The binder covered a patch on the bacterial transcriptional activator HxlR that ran from a group of helices, across a pair of strands, to the proline-rich loop joining those strands. This surface mixed charged and polar side chains with exposed nonpolar ones.

Target sequence: MAQNQPIDPLFCPTETALGLIGGKWKGMILWCICRKTMRFNELHRIIPDISQRMLTKQLRELEDHKIIVRKVYPQIPPKVEYSLSTHGEALKPILDQLEDWSRSYLEQRQAES

Starting binder, a 63-residue minibinder: SEEEKKKLEEKAAQLMAALKALPKYIEEAKKNGEKSLEFERKTMFEEFSEMYAEVLERLKALN

Structure prediction before any mutation:
């Protein structure tokens, strides 16, 4: 009987993961939020090269994918905070390992120069 | 339900209080040259306005 089925290209788990957290800004944003709950102006201060509109877009995408949680406090003064979701907490050790790999890779490439 | 209506009325009151306060905090950030904080507070005003409108719509549907 037919045992070999082609892999559905829309069902590649590695591609899915890169789509959720990849791109120019999401790594830096997640690095910050993994360290503590963040407000918008705190993130922008740490990542000054991102525009305010792009930071808004990146945060919305991460929230839409349920990697982060946006908490709204209509208190006085009002505040909005960003923290890791359950999915984001599960992702944190993977990001730590990726950071370790990247640091080692960069050191090895520097030694090759 | 009557409990759902009460919770929505409380949320509407919280949102309206925040909306009334935000113009002062936006102006303070602007005067202090704190551009990111000013932007954050303006974004809160827009979002809280949308949330308030949604709460009012849900209250209308319960009546």
């Amino acid at each position: 009987m037919a045992q070999n089925q082609p892999i559905d290209p829309l069902f590649c788990p590695t591609e899915t993961a890169l789509g959720l957290i990849g791109g120019k800004w999401k790594g830096m944003i997640l690095w910050c939020i993994c360290r503590k709950t963040m407000r918008f102006n705190e993130l922008h201060r740490i990542i000054p090269d991102i525009s305010q509109r792009m930071l808004t877009k990146q945060l919305r995408e991460l929230e839409d994918h349920k990697i982060i949680v946006r908490k709204v406090y209509p208190q006085i003064p009002p505040k909005v905070e960003y923290s890791l979701s359950t999915h984001g907490e599960a992702l944190k050790p993977i990001l730590d390992q990726l950071e370790d790999w990247s640091r080692s890779y960069l050191e090895q490439r520097q030694a090759e120069s | 339900s009557e409990e759902e209506k009460k919770k929505l009325e409380e949320k509407a009151a919280q949102l309206m209080a925040a909306l009334k306060a935000l113009p002062k905090y936006i102006e303070e950030a602007k005067k202090n040259g704190e551009k990111s904080l000013e932007f954050e507070r303006k974004t809160m005003f827009e979002e809280f306005s949308e949330m308030y409108a949604e709460v009012l719509e849900r209250l209308k549907a319960l009546n």

All structures and changes in binding described here were computed, and none was checked by measurement. At the outset, the binder's first helix lay against the target's loop at P74, I76, P77 and P78. Its second helix reached from target R39, F40, N41 and H44 to the strand residues R70, V72 and V80. Each candidate carried one or more swaps in the binder and was compared with the parent sequence, the best design up to that point.

The first candidate combined A21V, S36A and E40G, and its predicted interface was far worse than the parent's. No reliable bound arrangement emerged. In the parent, binder A21 had rested on target I76, S36 had hydrogen-bonded to target H44, and E40 had formed a salt bridge with target R39. The swaps removed both polar groups and placed a flexible glycine in a helix, but their effects could not be separated.

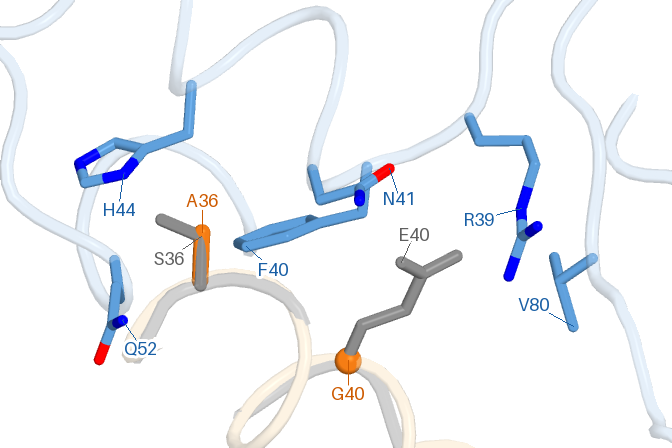
S36A and E40G laid onto the parent's pose near target R39, F40, N41 and H44, with old side chains in gray, new ones in orange and target residues in blue. Only one of the repeated predictions is pictured each time, with dashes for its possible hydrogen bonds; the description keeps to bonds found in a majority of the models.

With A18V, T43M and E47L, predicted binding improved. On the first helix, V18 kept alanine's contacts with target P74 and P78 and added Q75. On the second, M43 reached target F40, where threonine had made no steady contact, and L47 traded a salt bridge with target R70 for packing against R70 and V72. Binder Q14 and E40 also gained hydrogen bonds to the target backbone. Greater nonpolar coverage plausibly helped, though no swap could claim the gain alone. All three entered the parent sequence.

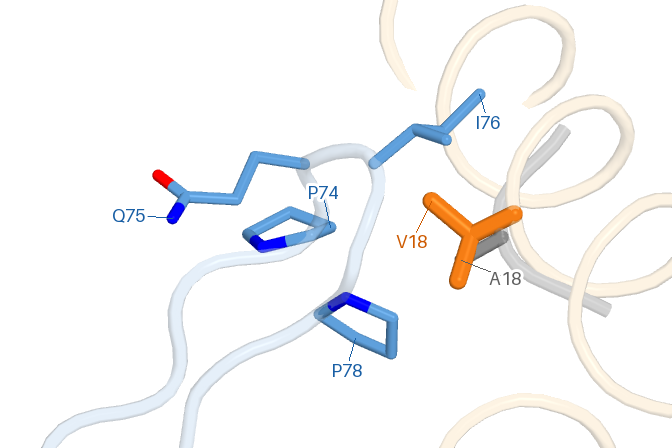
A18V beside target P74, Q75, I76 and P78.

Once K11L was introduced, the binder was predicted to hold about as tightly as before. Lysine had made no steady target contact from this first-helix position, and leucine only grazed target P74. Elsewhere, binder Y25 gained contact with target P78, while Q14 lost its hydrogen bond to the P74 backbone. The position seemed too peripheral for a nonpolar side chain to matter, and K11 stayed.

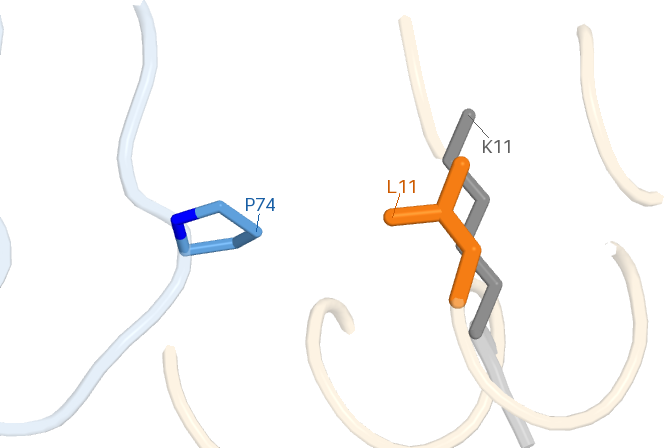
K11L and target P74.

The affinity of the Q14K, F39M candidate was estimated to be far higher than the parent's. Binder K14 gave up glutamine's hydrogen bond and only brushed target P74. The more flexible M39 kept contact with target Q52 but lay against H44 instead of F40. Some peripheral contacts disappeared, while binder E40 gained hydrogen bonds to the backbone and side chain of target N41, and binder E50 formed a salt bridge with target R60. The pair may have let the second helix settle more favorably. Both swaps were carried forward.

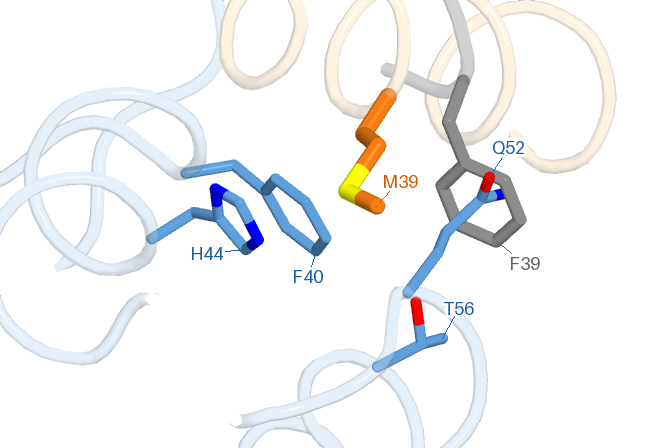
F39M among target F40, H44, Q52 and T56.

E40Q was predicted to be a strongly affinity-reducing swap. The model could no longer place the binder with confidence. Binder E40 had packed against target R39, F40 and N41, pairing with the arginine and hydrogen-bonding to the N41 side chain and the backbone of F40 and N41. Glutamine has nearly the same shape but is neutral, and it replaces one accepting oxygen with a donor group. This suggested that the site depended on the carboxylate itself.

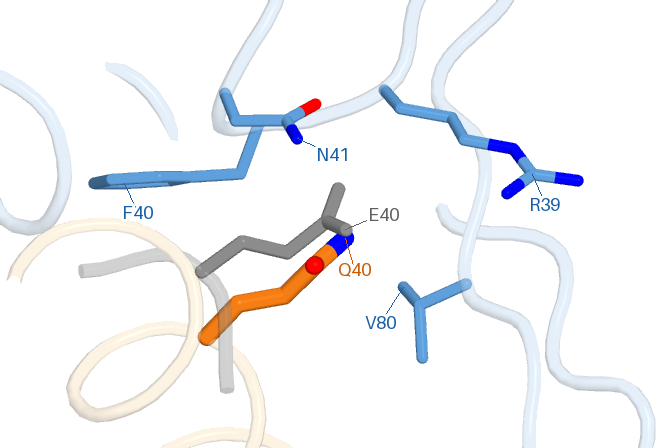
E40Q beside target R39, F40 and N41.

For E40I, the computed interface was far poorer than the parent's. Again there was no dependable pose. Isoleucine could offer nonpolar surface to target F40, but its side chain could neither balance the charge of R39 nor accept hydrogen bonds. Packing alone apparently could not replace that polar network, and the parent kept E40.

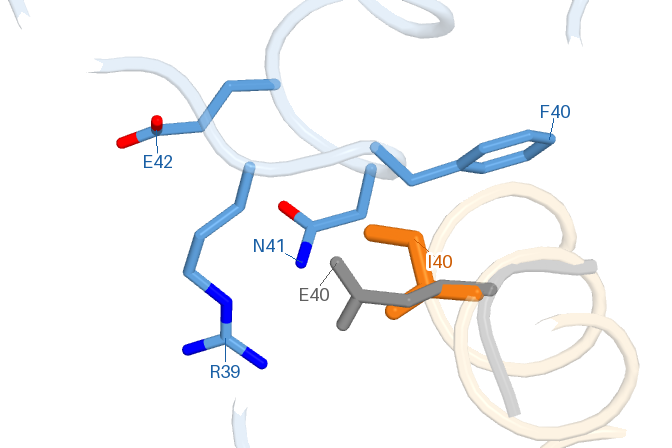
E40I laid onto the parent's pose near target R39, F40 and N41.

The next candidate carried S36E, M39Q and E40D, and predicted binding deteriorated sharply. Its placement was too uncertain to read new contacts. Aspartate preserved the charge at binder position 40 but was a carbon shorter, perhaps too short to serve target R39, F40 and N41 together. However, the small S36 and nonpolar M39, both previously against target H44, had also changed, so length was only one possible explanation.

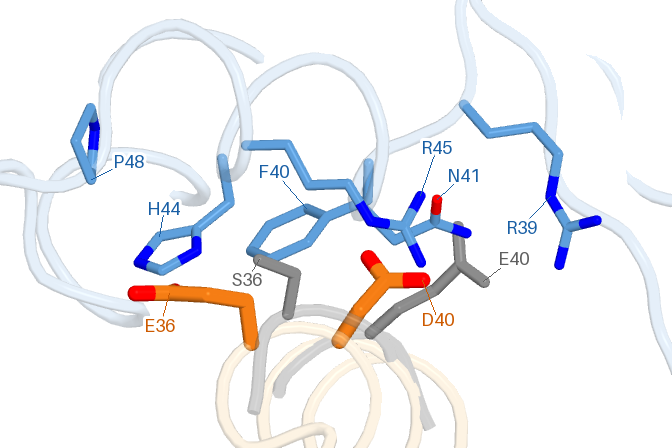
E40D and S36E laid onto the parent's pose near target R39, F40, N41, H44 and R45.

Once M44Q was made, the binder became a tighter one in the prediction. On the second helix, methionine had packed against target P78, K79 and V80. Glutamine retained only the P78 contact but added a hydrogen bond to that residue's backbone. Binder R41 also bonded to the P78 backbone, despite coming near the like-charged target R39, and binder Y25 gained packing on P78. A proline's backbone can only accept hydrogen bonds, so a donor plausibly suited this spot better than extra nonpolar contact. Q44 joined the parent sequence.

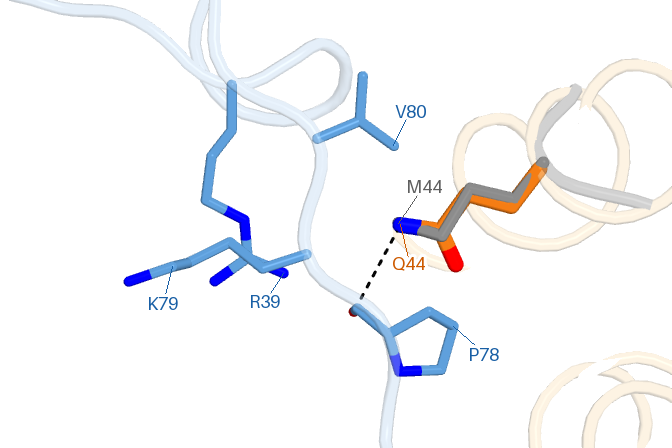
M44Q beside target R39, P78, K79 and V80.

The E46D, F48Y candidate's estimated affinity was lower than the parent's. Binder position 46 made only glancing contact with target Q52 in either form. Y48 kept phenylalanine's packing on target V72 and P78 and hydrogen-bonded to the Y73 backbone, but lost P74. The new bond may not have repaid the lost packing, or aspartate may have weakened the helix. Neither swap was kept.

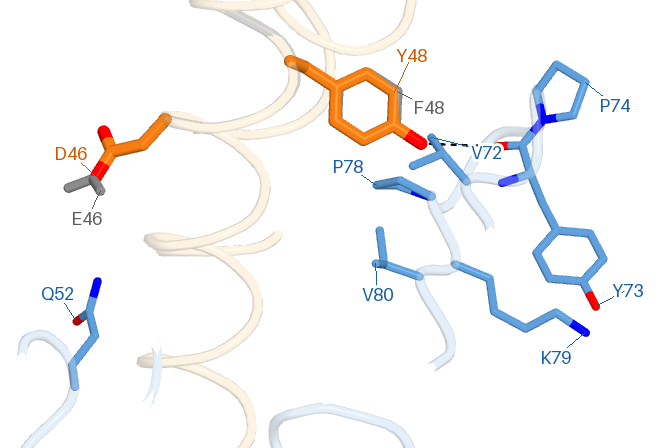
F48Y and E46D with target Q52, V72, Y73, P74 and P78.

Together, A21L and E40T were predicted to reduce affinity greatly. The candidate had no convincing bound position. Binder A21 had made only slight contact with target I76, whereas E40 had held the network around target R39, F40 and N41. Short, neutral threonine was unlikely to reproduce that network, consistent with the single swaps there, although the bulkier L21 could have contributed.

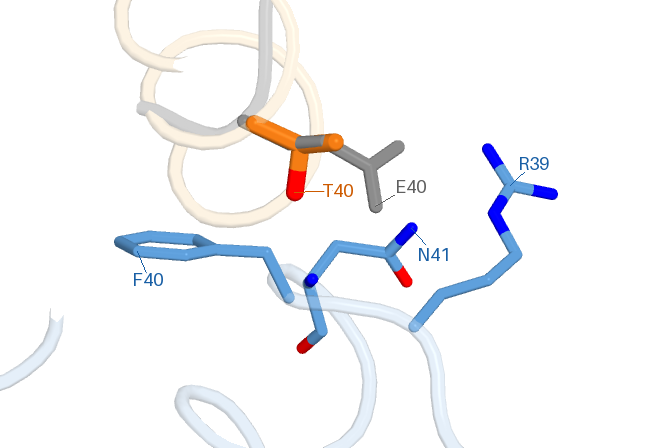
E40T laid onto the parent's pose near target R39, F40 and N41.

The modelled interface for V18M with E40P was much worse than the parent's. No trustworthy complex was obtained. Binder V18 had fitted against target P74 and P78, and methionine may have needed more room. Proline removed the carboxylate at binder position 40 and, lacking a backbone NH, could also have distorted the second helix. The parent was unchanged.

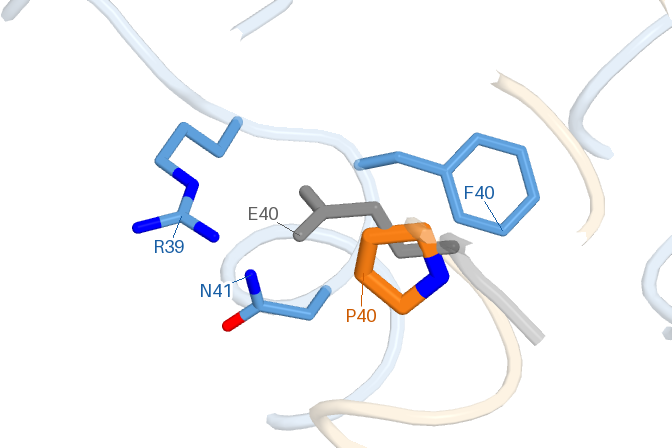
E40P laid onto the parent's pose near target R39, F40 and N41.

With M51L, predicted binding remained about the same. Both side chains packed against target V72 from the binder's second helix. Methionine and leucine are similar in size and both nonpolar, which seemed to be enough for this contact. M51 was retained.

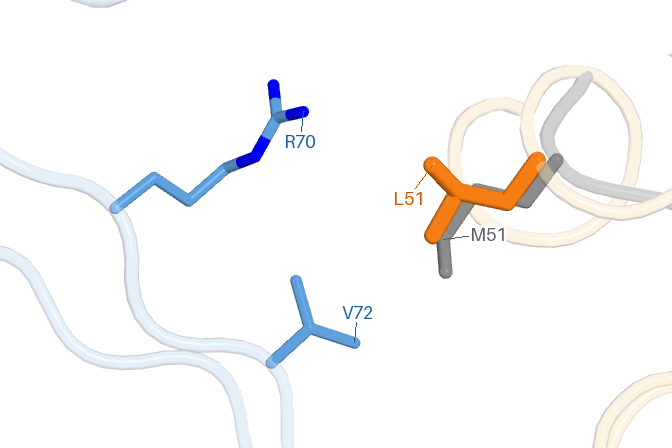
M51L beside target R70 and V72.

Once S36G, L37E and E50D were introduced, the binder was expected to be far weaker. G36 lost serine's hydrogen bond to target H44 and most of its contact with N41 and H44. The shorter D50 lost the salt bridge to target R60. Binder E37, replacing a leucine that had hardly met the target, gained a salt bridge with R39 and a hydrogen bond to N41. Yet binder E40 lost its bond to the target F40 backbone, and Y25 left P78. The new polar contacts apparently did not offset the losses, and the set was discarded.

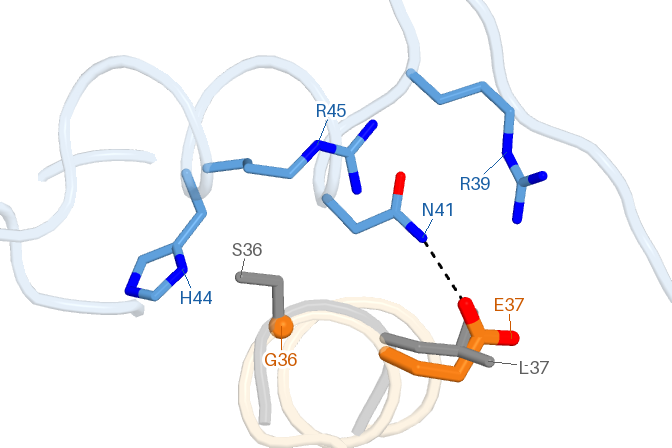
S36G and L37E near target R39, N41, H44 and R45.

The affinity of S36L was estimated to fall far below the parent's. Leucine packed against target H44 and R45 but lost serine's contact with N41 and its hydrogen bond to H44. Binder E40 also lost its bonds to the backbone of target F40 and N41, and Y25 lost P78. A small hydroxyl-bearing residue probably both engaged the histidine and let the helix sit close, a reading consistent with the earlier alanine, glutamate and glycine candidates. S36 stayed.

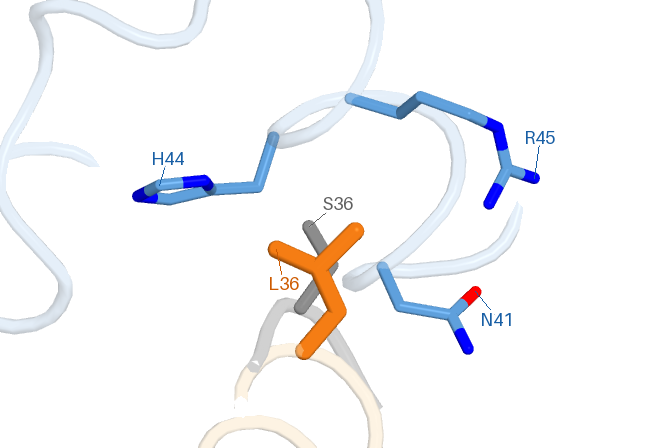
S36L beside target N41, H44 and R45.

Q44M with L47E was predicted to be a strongly affinity-reducing combination. No pose could be trusted. The swaps removed the binder side chains that had hydrogen-bonded to target P78 and packed against target R70 and V80. Both restored starting residues, but reverting position 44 alone would simply have recreated an earlier, well-placed parent. That pointed to L47E as costly in this background, although the contacts did not explain why glutamate had been tolerated at the start. Q44 and L47 remained.

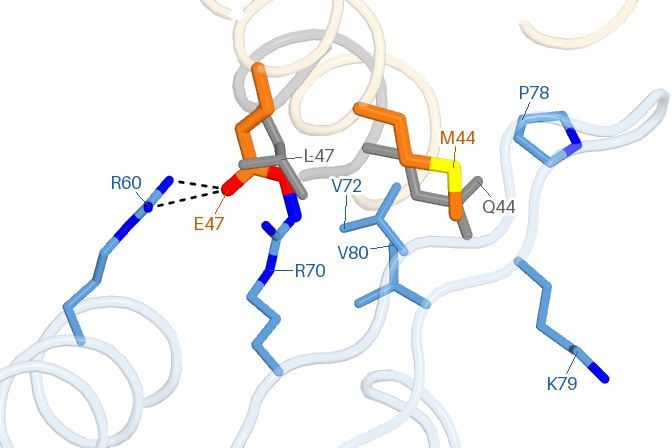
Q44M and L47E with target R70, V72, P78, K79 and V80.

For A17P, L22E and Y25E, the predicted interface was far worse than the parent's. The binder's position became uncertain. Binder A17 had only skimmed target I76, but L22 had covered P78, and Y25 had spanned I76, P77 and P78. Charged side chains were a poor chemical match for this nonpolar loop, and proline could have kinked the first helix. Any of these might have caused the decline, and none was kept.

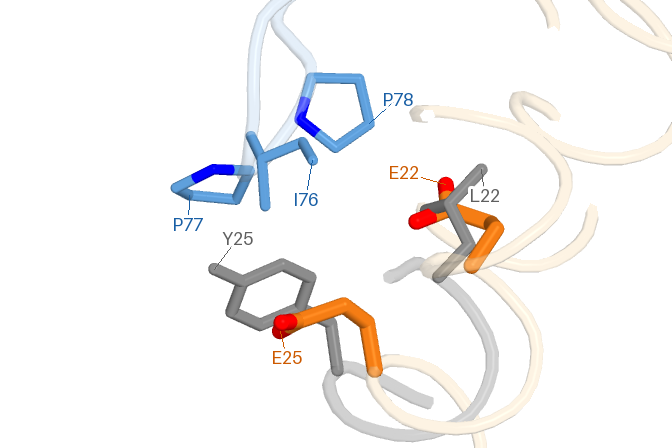
Y25E and L22E beside target I76, P77 and P78.

With L22Y and Q44E, predicted binding deteriorated greatly. The model did not settle on a complex. Both binder positions had contacted target P78. Tyrosine may have crowded the space leucine filled, while charged glutamate could not donate glutamine's hydrogen bond to the backbone. Their separate costs were unknown, and the parent stood.

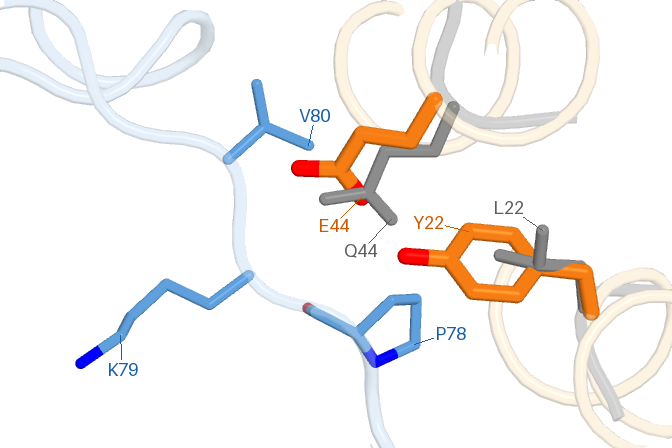
Q44E and L22Y laid onto the parent's pose near target P78, K79 and V80.

The best design overall carried Q14K, A18V, F39M, T43M, M44Q and E47L. Its interface was confidently modelled, and it was predicted to bind far better than the starting design.

Final binder sequence: SEEEKKKLEEKAAKLMAVLKALPKYIEEAKKNGEKSLEMERKMQFELFSEMYAEVLERLKALN

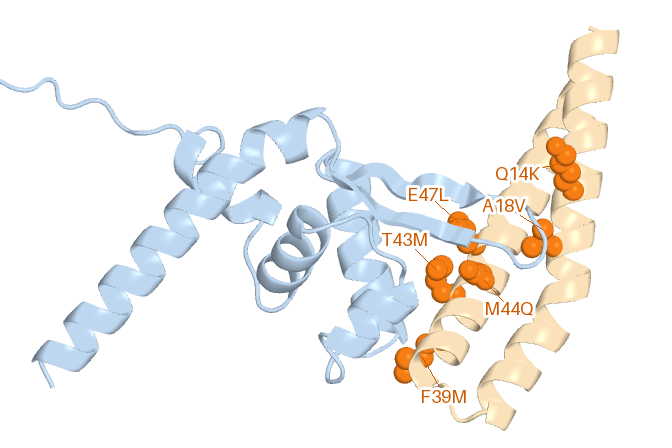
The whole final complex, with the target in pale blue, the binder in pale orange and the side chains that differ from the start as orange spheres.

On this target, the predictions favored a polar anchor combined with close nonpolar packing. The anchor was glutamate at binder position 40, facing target R39, F40 and N41, with a small serine at binder 36 bonding to target H44. Glutamine at binder 44, donating to the target P78 backbone, was preferred to methionine. Glutamate at binder 50 reached target R60, though its value was never isolated.

The favored packing, much of it tested only in combination, placed binder V18, L22, Y25 and F48 on the target's proline-rich loop, M39 against target H44 and Q52, and M43 and L47 over target F40, R70 and V80. Either methionine or leucine served at binder 51, against target V72. The predictions argued most clearly against removing the carboxylate at binder 40 or putting bulk at 36. More tentatively, they disfavored shortening the binder's interface glutamates, facing the nonpolar loop with acidic side chains, and placing glycine or proline in the contacting helices.